Biochemist: This site on reverse rubrerythrin-2 mixes methionine and tryptophan with acidic and basic side chains. How does a minibinder cover the greasy surface while satisfying the charges around it?

The target sequence is MKKLFKCSVCGYVFEGEAAPEKCPKCSVGAEKFEELSSEAAEKIYRSNRTNDIHMEIIALASKIVELSIEGIKDDLDPKCVAAFKQAKDEAWIIKQRSKTELAGHMNLGKW

The starting binder, 63 residues long, is GRPYVSRALKRMAQRTVQLSPEHREDLRELAELTAKHQPGVFDEFMLDGNLDFDAVVRFLRNA

Predicted starting complex, target first:
């Protein structure tokens, strides 16, 4: 059964069955590691699916932005270019919203 | 045992092979944000005061 341990000195987070003998970053001993509570660990693991969905949305929105930029450069006619400009702006907003949600999740221990 | 890294960040790193420069920039931003909330997780990948992003991507793919 895997657990999460945090170095009280440097903040390094280790996943395993027990704290490591030494912190991989700052070399302090296992006694400086604190096991995250079951509640804190569950928040992290419970958020995995939602965070995966945000990452997928970011990737898809970025592709829409790329295609929209290509369409604007192709410059077929003003109405078509306007449609690409709209797609670019809306996809950018979608991407930034998901990035903002992920940043908030990190601040709330859901990461 | 290993360093904890969010599943979402690992999955995004797996997609960088097919990513545009914009997707690489998104991954970089999220990796840096992760490092702020998990101090030290990527510090060993600092090079000349900058994050060695290629090393981070290799790490994330194997984590």
């Amino acid at each position: 059964m895997k657990k999460l341990f945090k170095c009280s000195v440097c903040g390094y987070v280790f996943e395993g069955e027990a704290a490591p003998e030494k912190c991989p970053k700052c070399s302090v001993g296992a006694e400086k590691f604190e096991e995250l509570s079951s509640e804190a660990a569950e928040k992290i693991y419970r958020s995995n699916r939602t965070n995966d969905i945000h990452m997928e949305i970011i990737a898809l929105a970025s592709k829409i932005v790329e295609l929209s930029i290509e369409g604007i450069k192709d410059d077929l006619d003003p109405k078509c270019v306007a449609a690409f400009k709209q797609a670019k702006d809306e996809a950018w907003i979608i991407k930034q919203r998901s990035k903002t949600e992920l940043a908030g999740h990190m601040n709330l221990g859901k990461w | 045992g290993r360093p904890y890294v969010s599943r979402a960040l690992k999955r995004m790193a797996q997609r960088t092979v097919q990513l545009s420069p914009e997707h690489r920039e998104d991954l970089r931003e999220l990796a840096e944000l992760t490092a702020k909330h998990q101090p030290g997780v990527f510090d060993e990948f600092m090079l000349d005061g900058n994050l060695d992003f290629d090393a981070v991507v290799r790490f994330l793919r194997n984590a």

Structural biologist: It uses two helices and neighboring loops. Every structure and binding effect here is computed by a prediction model, not measured.

Biochemist: What does P3F/E29D do?

Structural biologist: Predicted affinity drops sharply. The binder's loop residue Pro3 rests against target Tyr12, and Glu29 in helix 2 pairs with target Lys99. Aspartate may fall short, or phenylalanine may crowd the loop, but the variant cannot be placed reliably.

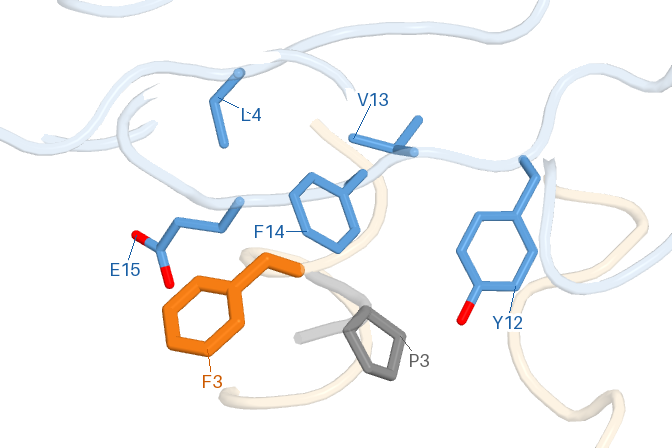
P3F overlaid on the earlier pose near target Tyr12, with the old side chain gray, the new orange and target residues blue. These views use one predicted model apiece and draw its polar contacts as dashes; some don't hold up in repeat predictions, and the text doesn't count them.

Biochemist: And S6D/R15W/S20A?

Structural biologist: It comes out far behind in the prediction, with no dependable pose. Originally, loop residues Ser6 and Ser20 meet target Trp111 and Glu66, while Arg15 in helix 1 pairs with target Glu56. Tryptophan cannot keep that salt bridge, and alanine lacks serine's hydrogen-bonding hydroxyl.

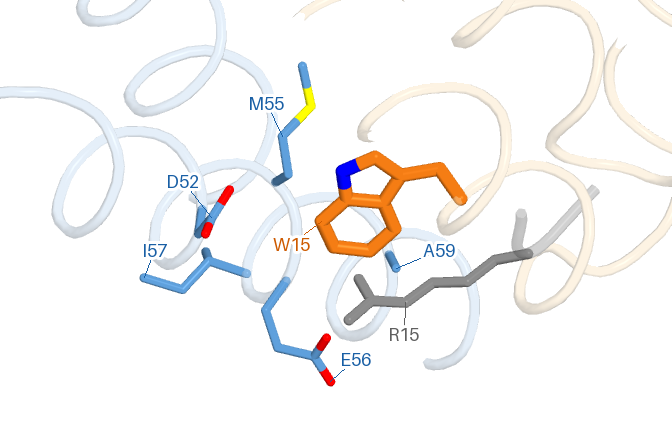
R15W overlaid on the earlier pose near target Met55 and Glu56.

Biochemist: What about P3V/Y4R?

Structural biologist: The modelled interface deteriorates badly, leaving the new contacts uncertain. The binder's Tyr4, in the N-terminal loop, nestles among target Leu4, Val13, Glu15, Ile44 and Trp111. Arginine probably suits that largely nonpolar niche poorly, though losing the neighboring proline may contribute.

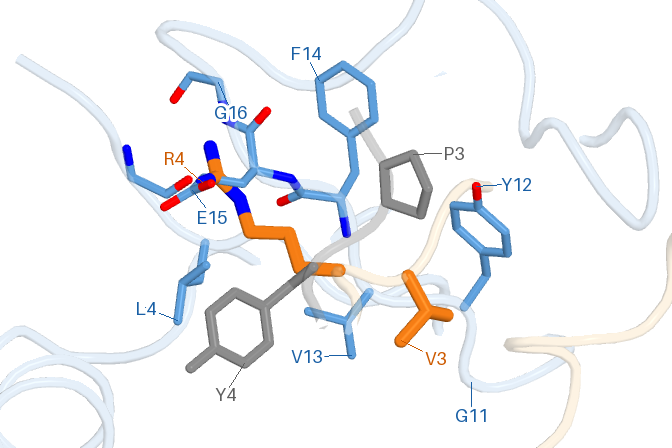
P3V/Y4R overlaid on the earlier pose near target Tyr12, Val13 and Glu15.

Biochemist: How does A8L/L9N/L30A fare?

Structural biologist: It is computed to be very unfavorable. In helix 1, Ala8 and Leu9 both touch target Trp111, while Leu30 in helix 2 covers target Met55 and Leu102. Without a trustworthy pose, I can only infer crowding at position 8 and lost hydrophobic contact at the others.

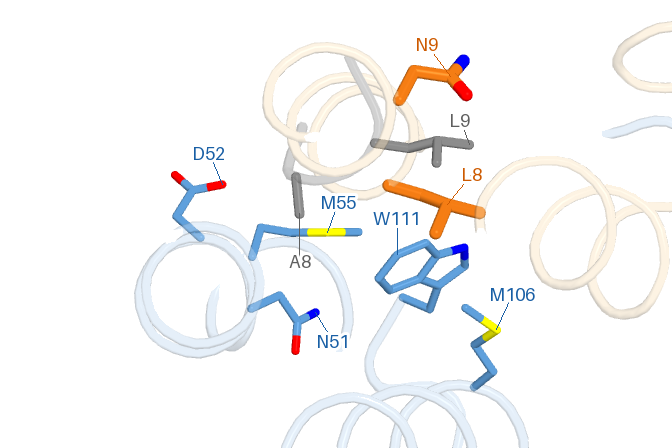
A8L/L9N overlaid on the earlier pose near target Asn51, Met55 and Trp111.

Biochemist: And Y4E/H37F?

Structural biologist: Predicted affinity decreases greatly, and no clear binding mode emerges. Glutamate would put a negative charge where the binder's tyrosine ring meets target Glu15. His37 in helix 2 hydrogen-bonds to target Asn107, which a phenylalanine side chain cannot do.

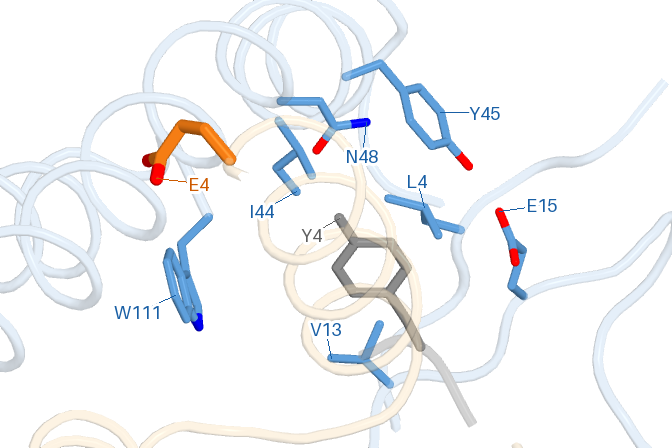
Y4E overlaid on the earlier pose near target Val13, Glu15 and Trp111.

Biochemist: What happens with F53L?

Structural biologist: The modelled interface improves, and this becomes the working design. Neither side chain at this helix 3 position holds a contact with the target. Elsewhere, binder Pro39 gains contact with target Cys10, Gly11 and Lys25, while binder His37 loses its hydrogen bond. Perhaps leucine alters the binder's internal packing and lets the Pro39 loop settle closer.

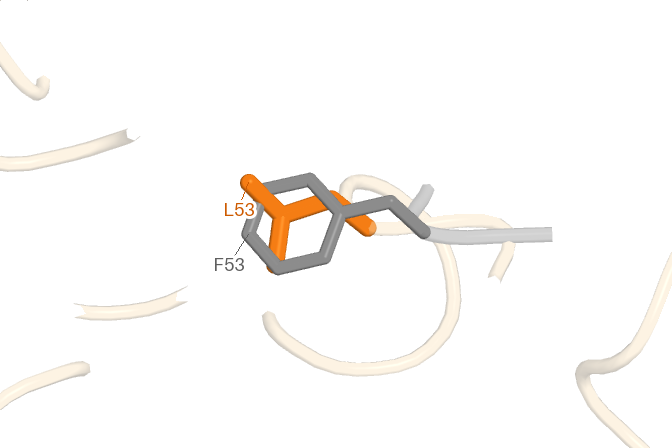
F53L, with no target residue near enough to draw.

Biochemist: What about S6R/E22D?

Structural biologist: That falls far behind the working design in the prediction, and its placement is unresolved. Binder Ser6 lies against target Trp111, where arginine may be too bulky. Glu22 in helix 2 forms a salt bridge with target Lys95, which the shorter aspartate might miss.

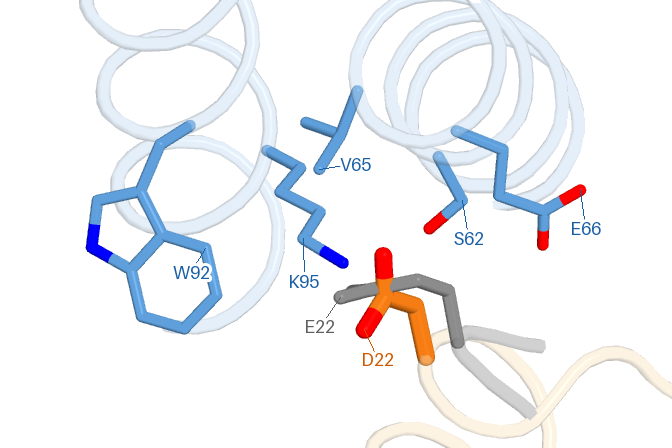
E22D overlaid on the earlier pose near target Ser62, Glu66 and Lys95.

Biochemist: And D54E?

Structural biologist: Predicted affinity decreases. Neither acid engages the target from helix 3, but binder Pro39 loses contact with target Cys10. That suggests another indirect effect on the loop.

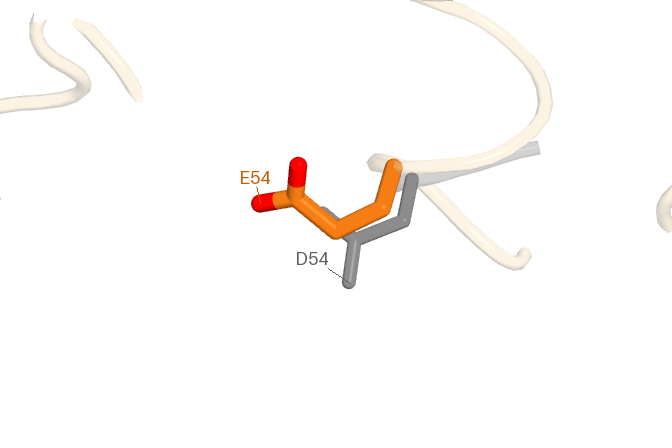
D54E, with no target residue near enough to draw.

Biochemist: How about R7Y/S20R/D43Q?

Structural biologist: The modelled interface deteriorates severely. Arg7 in helix 1 and the loop's Asp43 form salt bridges with target Asp52 and Lys25, respectively, and binder Ser20 hydrogen-bonds to target Glu66. Removing both charge pairs is a plausible cause, though the new arrangement is uncertain.

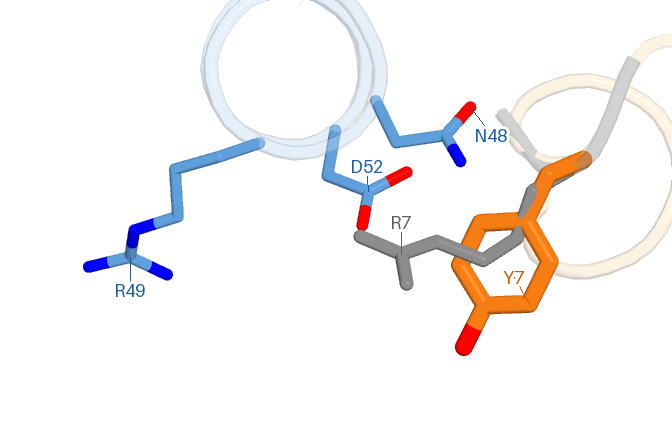
R7Y overlaid on the earlier pose near target Asn48, Arg49 and Asp52.

Biochemist: What does Y4M/E29L give?

Structural biologist: A large fall in predicted affinity, with no reliable pose. Binder Tyr4 also hydrogen-bonds to the backbone of target Trp111 in the working design, and methionine offers neither ring nor hydroxyl. Leucine, meanwhile, forfeits the salt bridge to target Lys99.

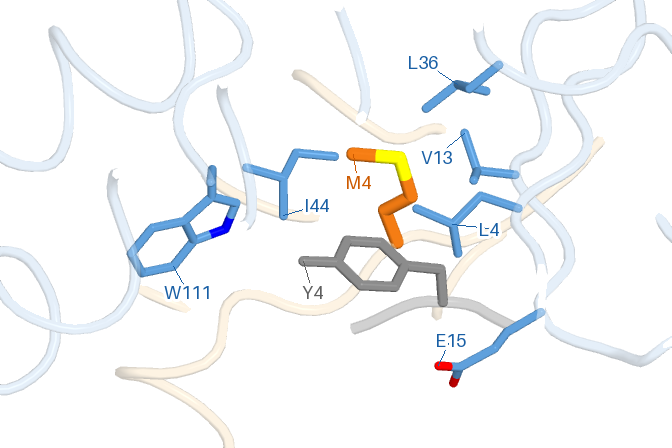
Y4M overlaid on the earlier pose near target Leu4, Val13 and Trp111.

Biochemist: And Q18H/E32Q/L53F?

Structural biologist: It comes out far behind in the prediction. These positions, one in each helix, make no lasting target contact before or after. Binder Tyr4 loses its hydrogen bond to target Trp111, and binder Ala8 its contact there, although new backbone hydrogen bonds appear elsewhere. Restoring Phe53 may contribute, but its effect isn't isolated here.

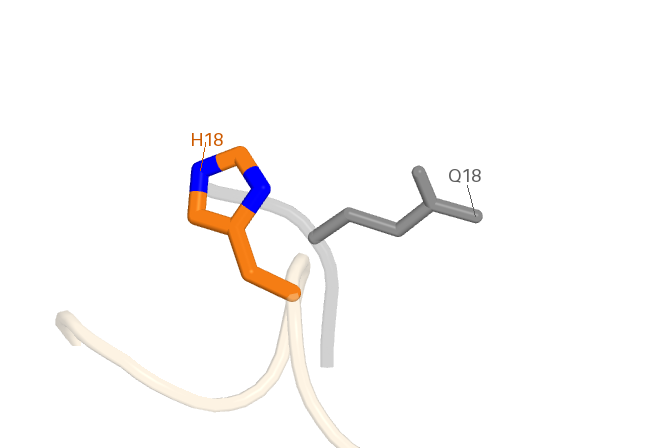
Q18H, with no target residue near enough to draw.

Biochemist: How does V17P/Q18E/L30I fare?

Structural biologist: Predicted affinity increases, so all three swaps join the working design. Binder Ile30 keeps leucine's contact with target Met55 and trades target Leu102 for Trp111. Its branching may fit that hydrophobic patch better. Positions 17 and 18 in helix 1 stay off the target, but could act through the binder's shape.

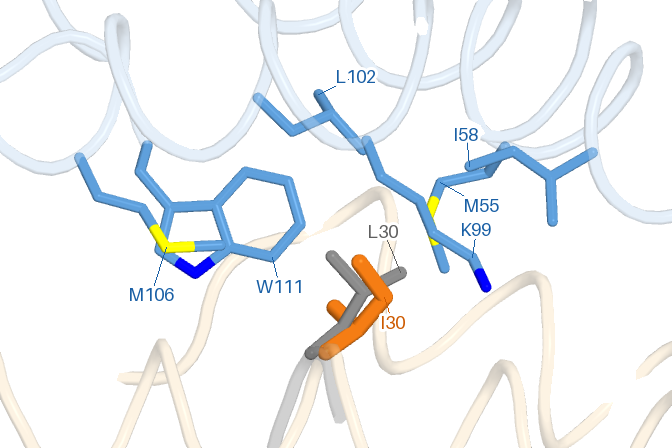
L30I near target Met55, Leu102 and Trp111.

Biochemist: What about H23Q/K36E?

Structural biologist: It comes out ahead in the prediction, and both helix 2 swaps carry forward. Gln23 keeps histidine's hydrogen bond to the backbone of target Ala59 and adds contact with target Lys63, though binder Asp26 loses some packing with target Lys95. The flexible amide may fit better. Position 36 has no regular target contact either way, but its charge reversal could matter too.

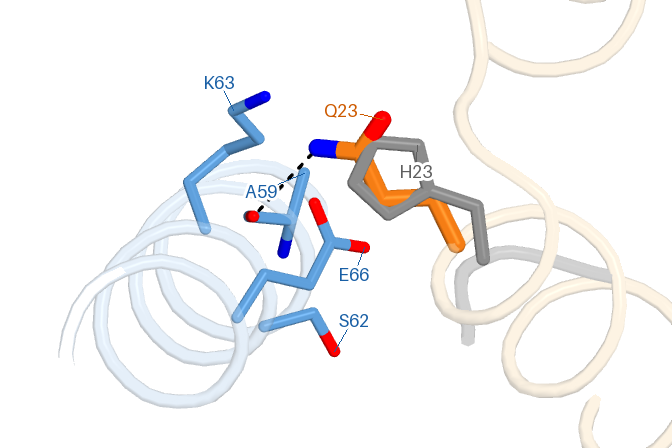
H23Q near target Ala59 and Lys63.

Biochemist: And R7L/A8Y?

Structural biologist: That is computed to be strongly unfavorable, with no convincing placement. Leucine gives up the salt bridge to target Asp52, and tyrosine probably overfills the space alanine occupies against target Asn51 and Trp111.

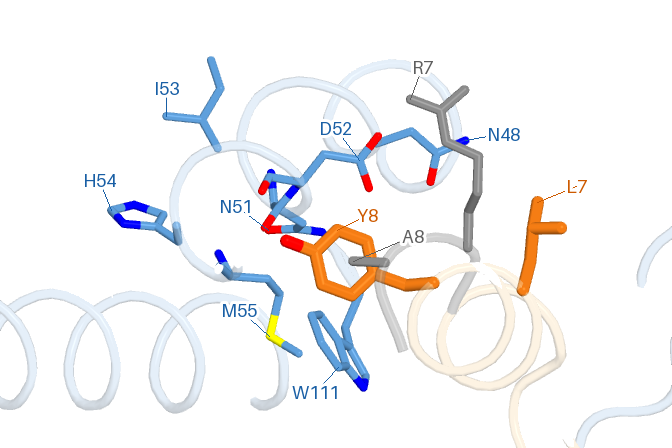
R7L/A8Y overlaid on the earlier pose near target Asn51, Asp52 and Trp111.

Biochemist: What happens with Y4F/R15H/D26N?

Structural biologist: Predicted affinity falls steeply, and the pose becomes uncertain. Asp26 in helix 2 bridges target Lys95 and Lys99 and hydrogen-bonds to target Ser62. Asparagine removes its charge, mostly neutral histidine is a poor partner for target Glu56, and phenylalanine lacks tyrosine's hydroxyl. Any of these could matter.

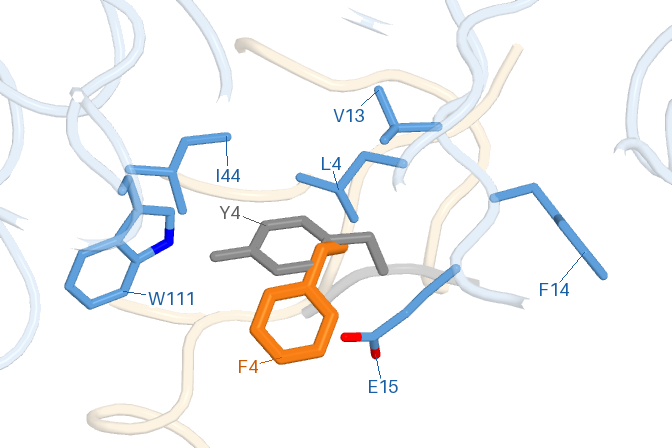
Y4F overlaid on the earlier pose near target Val13, Ile44 and Trp111.

Biochemist: How about R2M/R15S/D26E?

Structural biologist: The modelled interface deteriorates greatly, without a settled pose. The loop's Arg2 bonds to target Glu15 backbone to backbone, which methionine could also do. Likelier causes are the lost salt bridge to target Glu56, or a longer acid fitting poorly beside target Lys95 and Lys99.

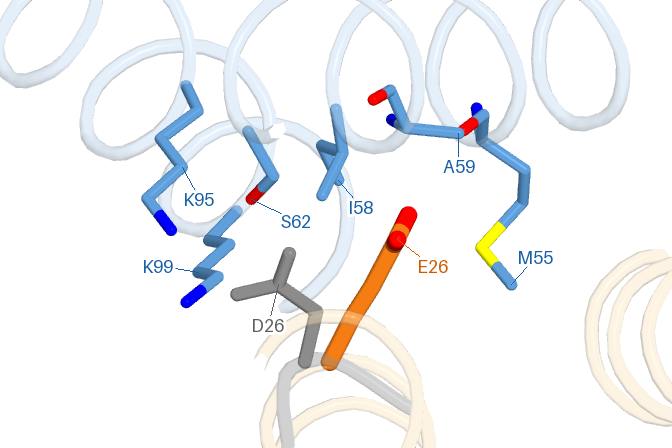
D26E overlaid on the earlier pose near target Ser62, Lys95 and Lys99.

Biochemist: And A8L/D26L?

Structural biologist: It lands far behind in the prediction, and its contacts can't be assigned. One leucine may crowd target Asn51 and Trp111, where alanine fits. The other cannot replace aspartate's pairing with the target's lysines.

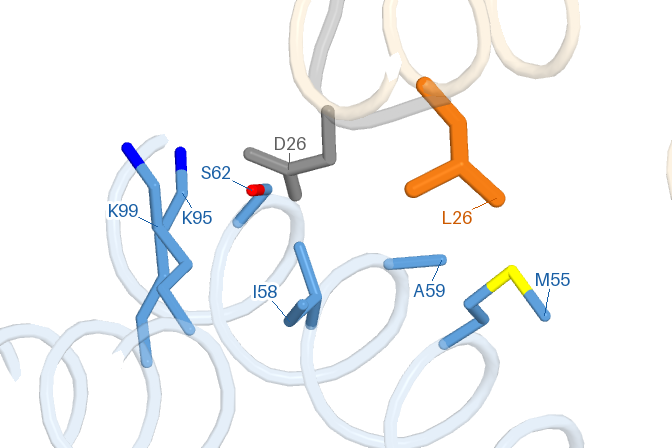
D26L near target Ile58, Lys95 and Lys99.

Biochemist: What does R7K/D43E do?

Structural biologist: Predicted affinity decreases, although both charges are preserved. Binder Lys7 still touches target Asn48 but pairs with target Glu15 instead of Asp52. Binder Glu43 only grazes target Lys25, where aspartate makes a salt bridge. Side-chain geometry seems to count alongside charge.

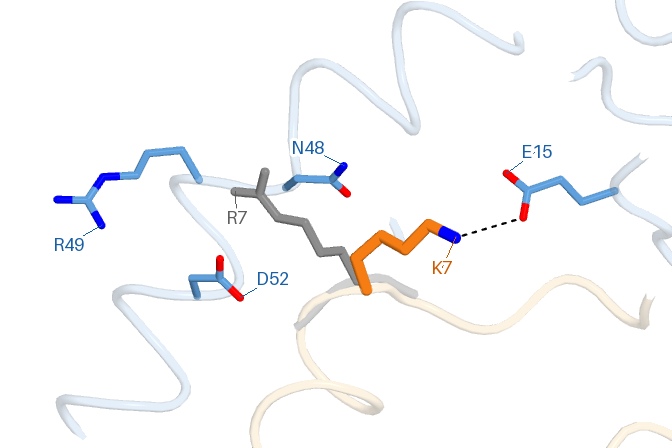
R7K near target Glu15, Asn48 and Asp52.

Biochemist: And S6E/S20N/E22L?

Structural biologist: It is computed to be very unfavorable. Binder Glu6 loses serine's contact with target Trp111, binder Asn20 keeps the hydrogen bond to target Glu66, and binder Leu22 shifts from target Ser62 and Glu66 to Val65. The binder's Tyr4 also loses packing, and its Arg7 leaves target Asp52 for Glu15, suggesting a disturbed N-terminal region.

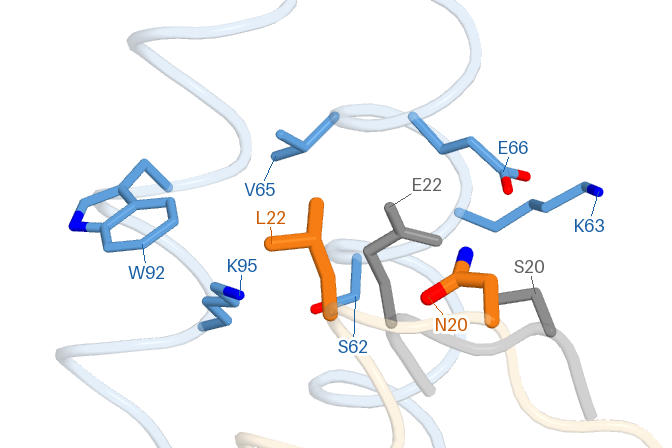
S20N/E22L near target Ser62, Val65 and Glu66.

Biochemist: Which design is best overall?

Structural biologist: The one carrying V17P/Q18E/H23Q/L30I/K36E/F53L, which comes out far ahead of the start in the prediction and has a confidently modelled interface.

Its sequence is GRPYVSRALKRMAQRTPELSPEQREDLREIAELTAEHQPGVFDEFMLDGNLDLDAVVRFLRNA

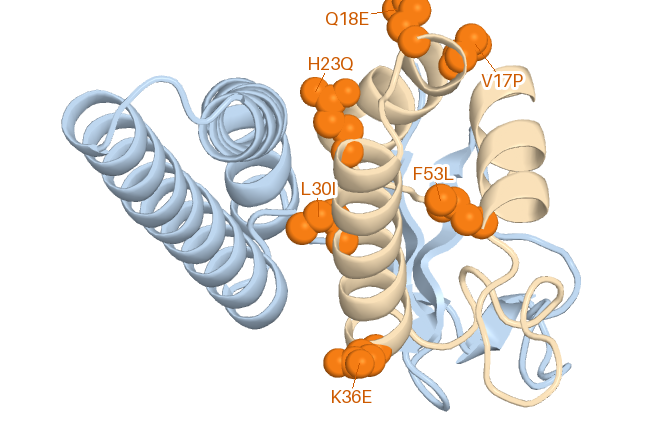
The final complex, with the target pale blue, the binder pale orange and side chains that differ from the start as orange spheres.

Biochemist: So what does this target want from a binder?

Structural biologist: The predictions favor a snug nonpolar center, with binder Ala8, Met12 and Ile30 over the target's Met55 and Trp111 patch, and binder Tyr4 supplying a ring and hydroxyl alongside. Around it they favor matched charges: binder Arg7, Arg11 and Arg15 facing target Asp52 and Glu56, binder Asp26 and Glu29 facing the target's Lys95 and Lys99 patch, and binder Asp43 facing target Lys25. The binder's Gln23 offers a polar contact, and its Leu53 appears to help indirectly.

They disfavor designs that replace Tyr4, Ser6 or Asp26, enlarge Ala8, or remove or resize salt-bridge partners. Most of those swaps come in groups, so the preference at any one position remains an inference.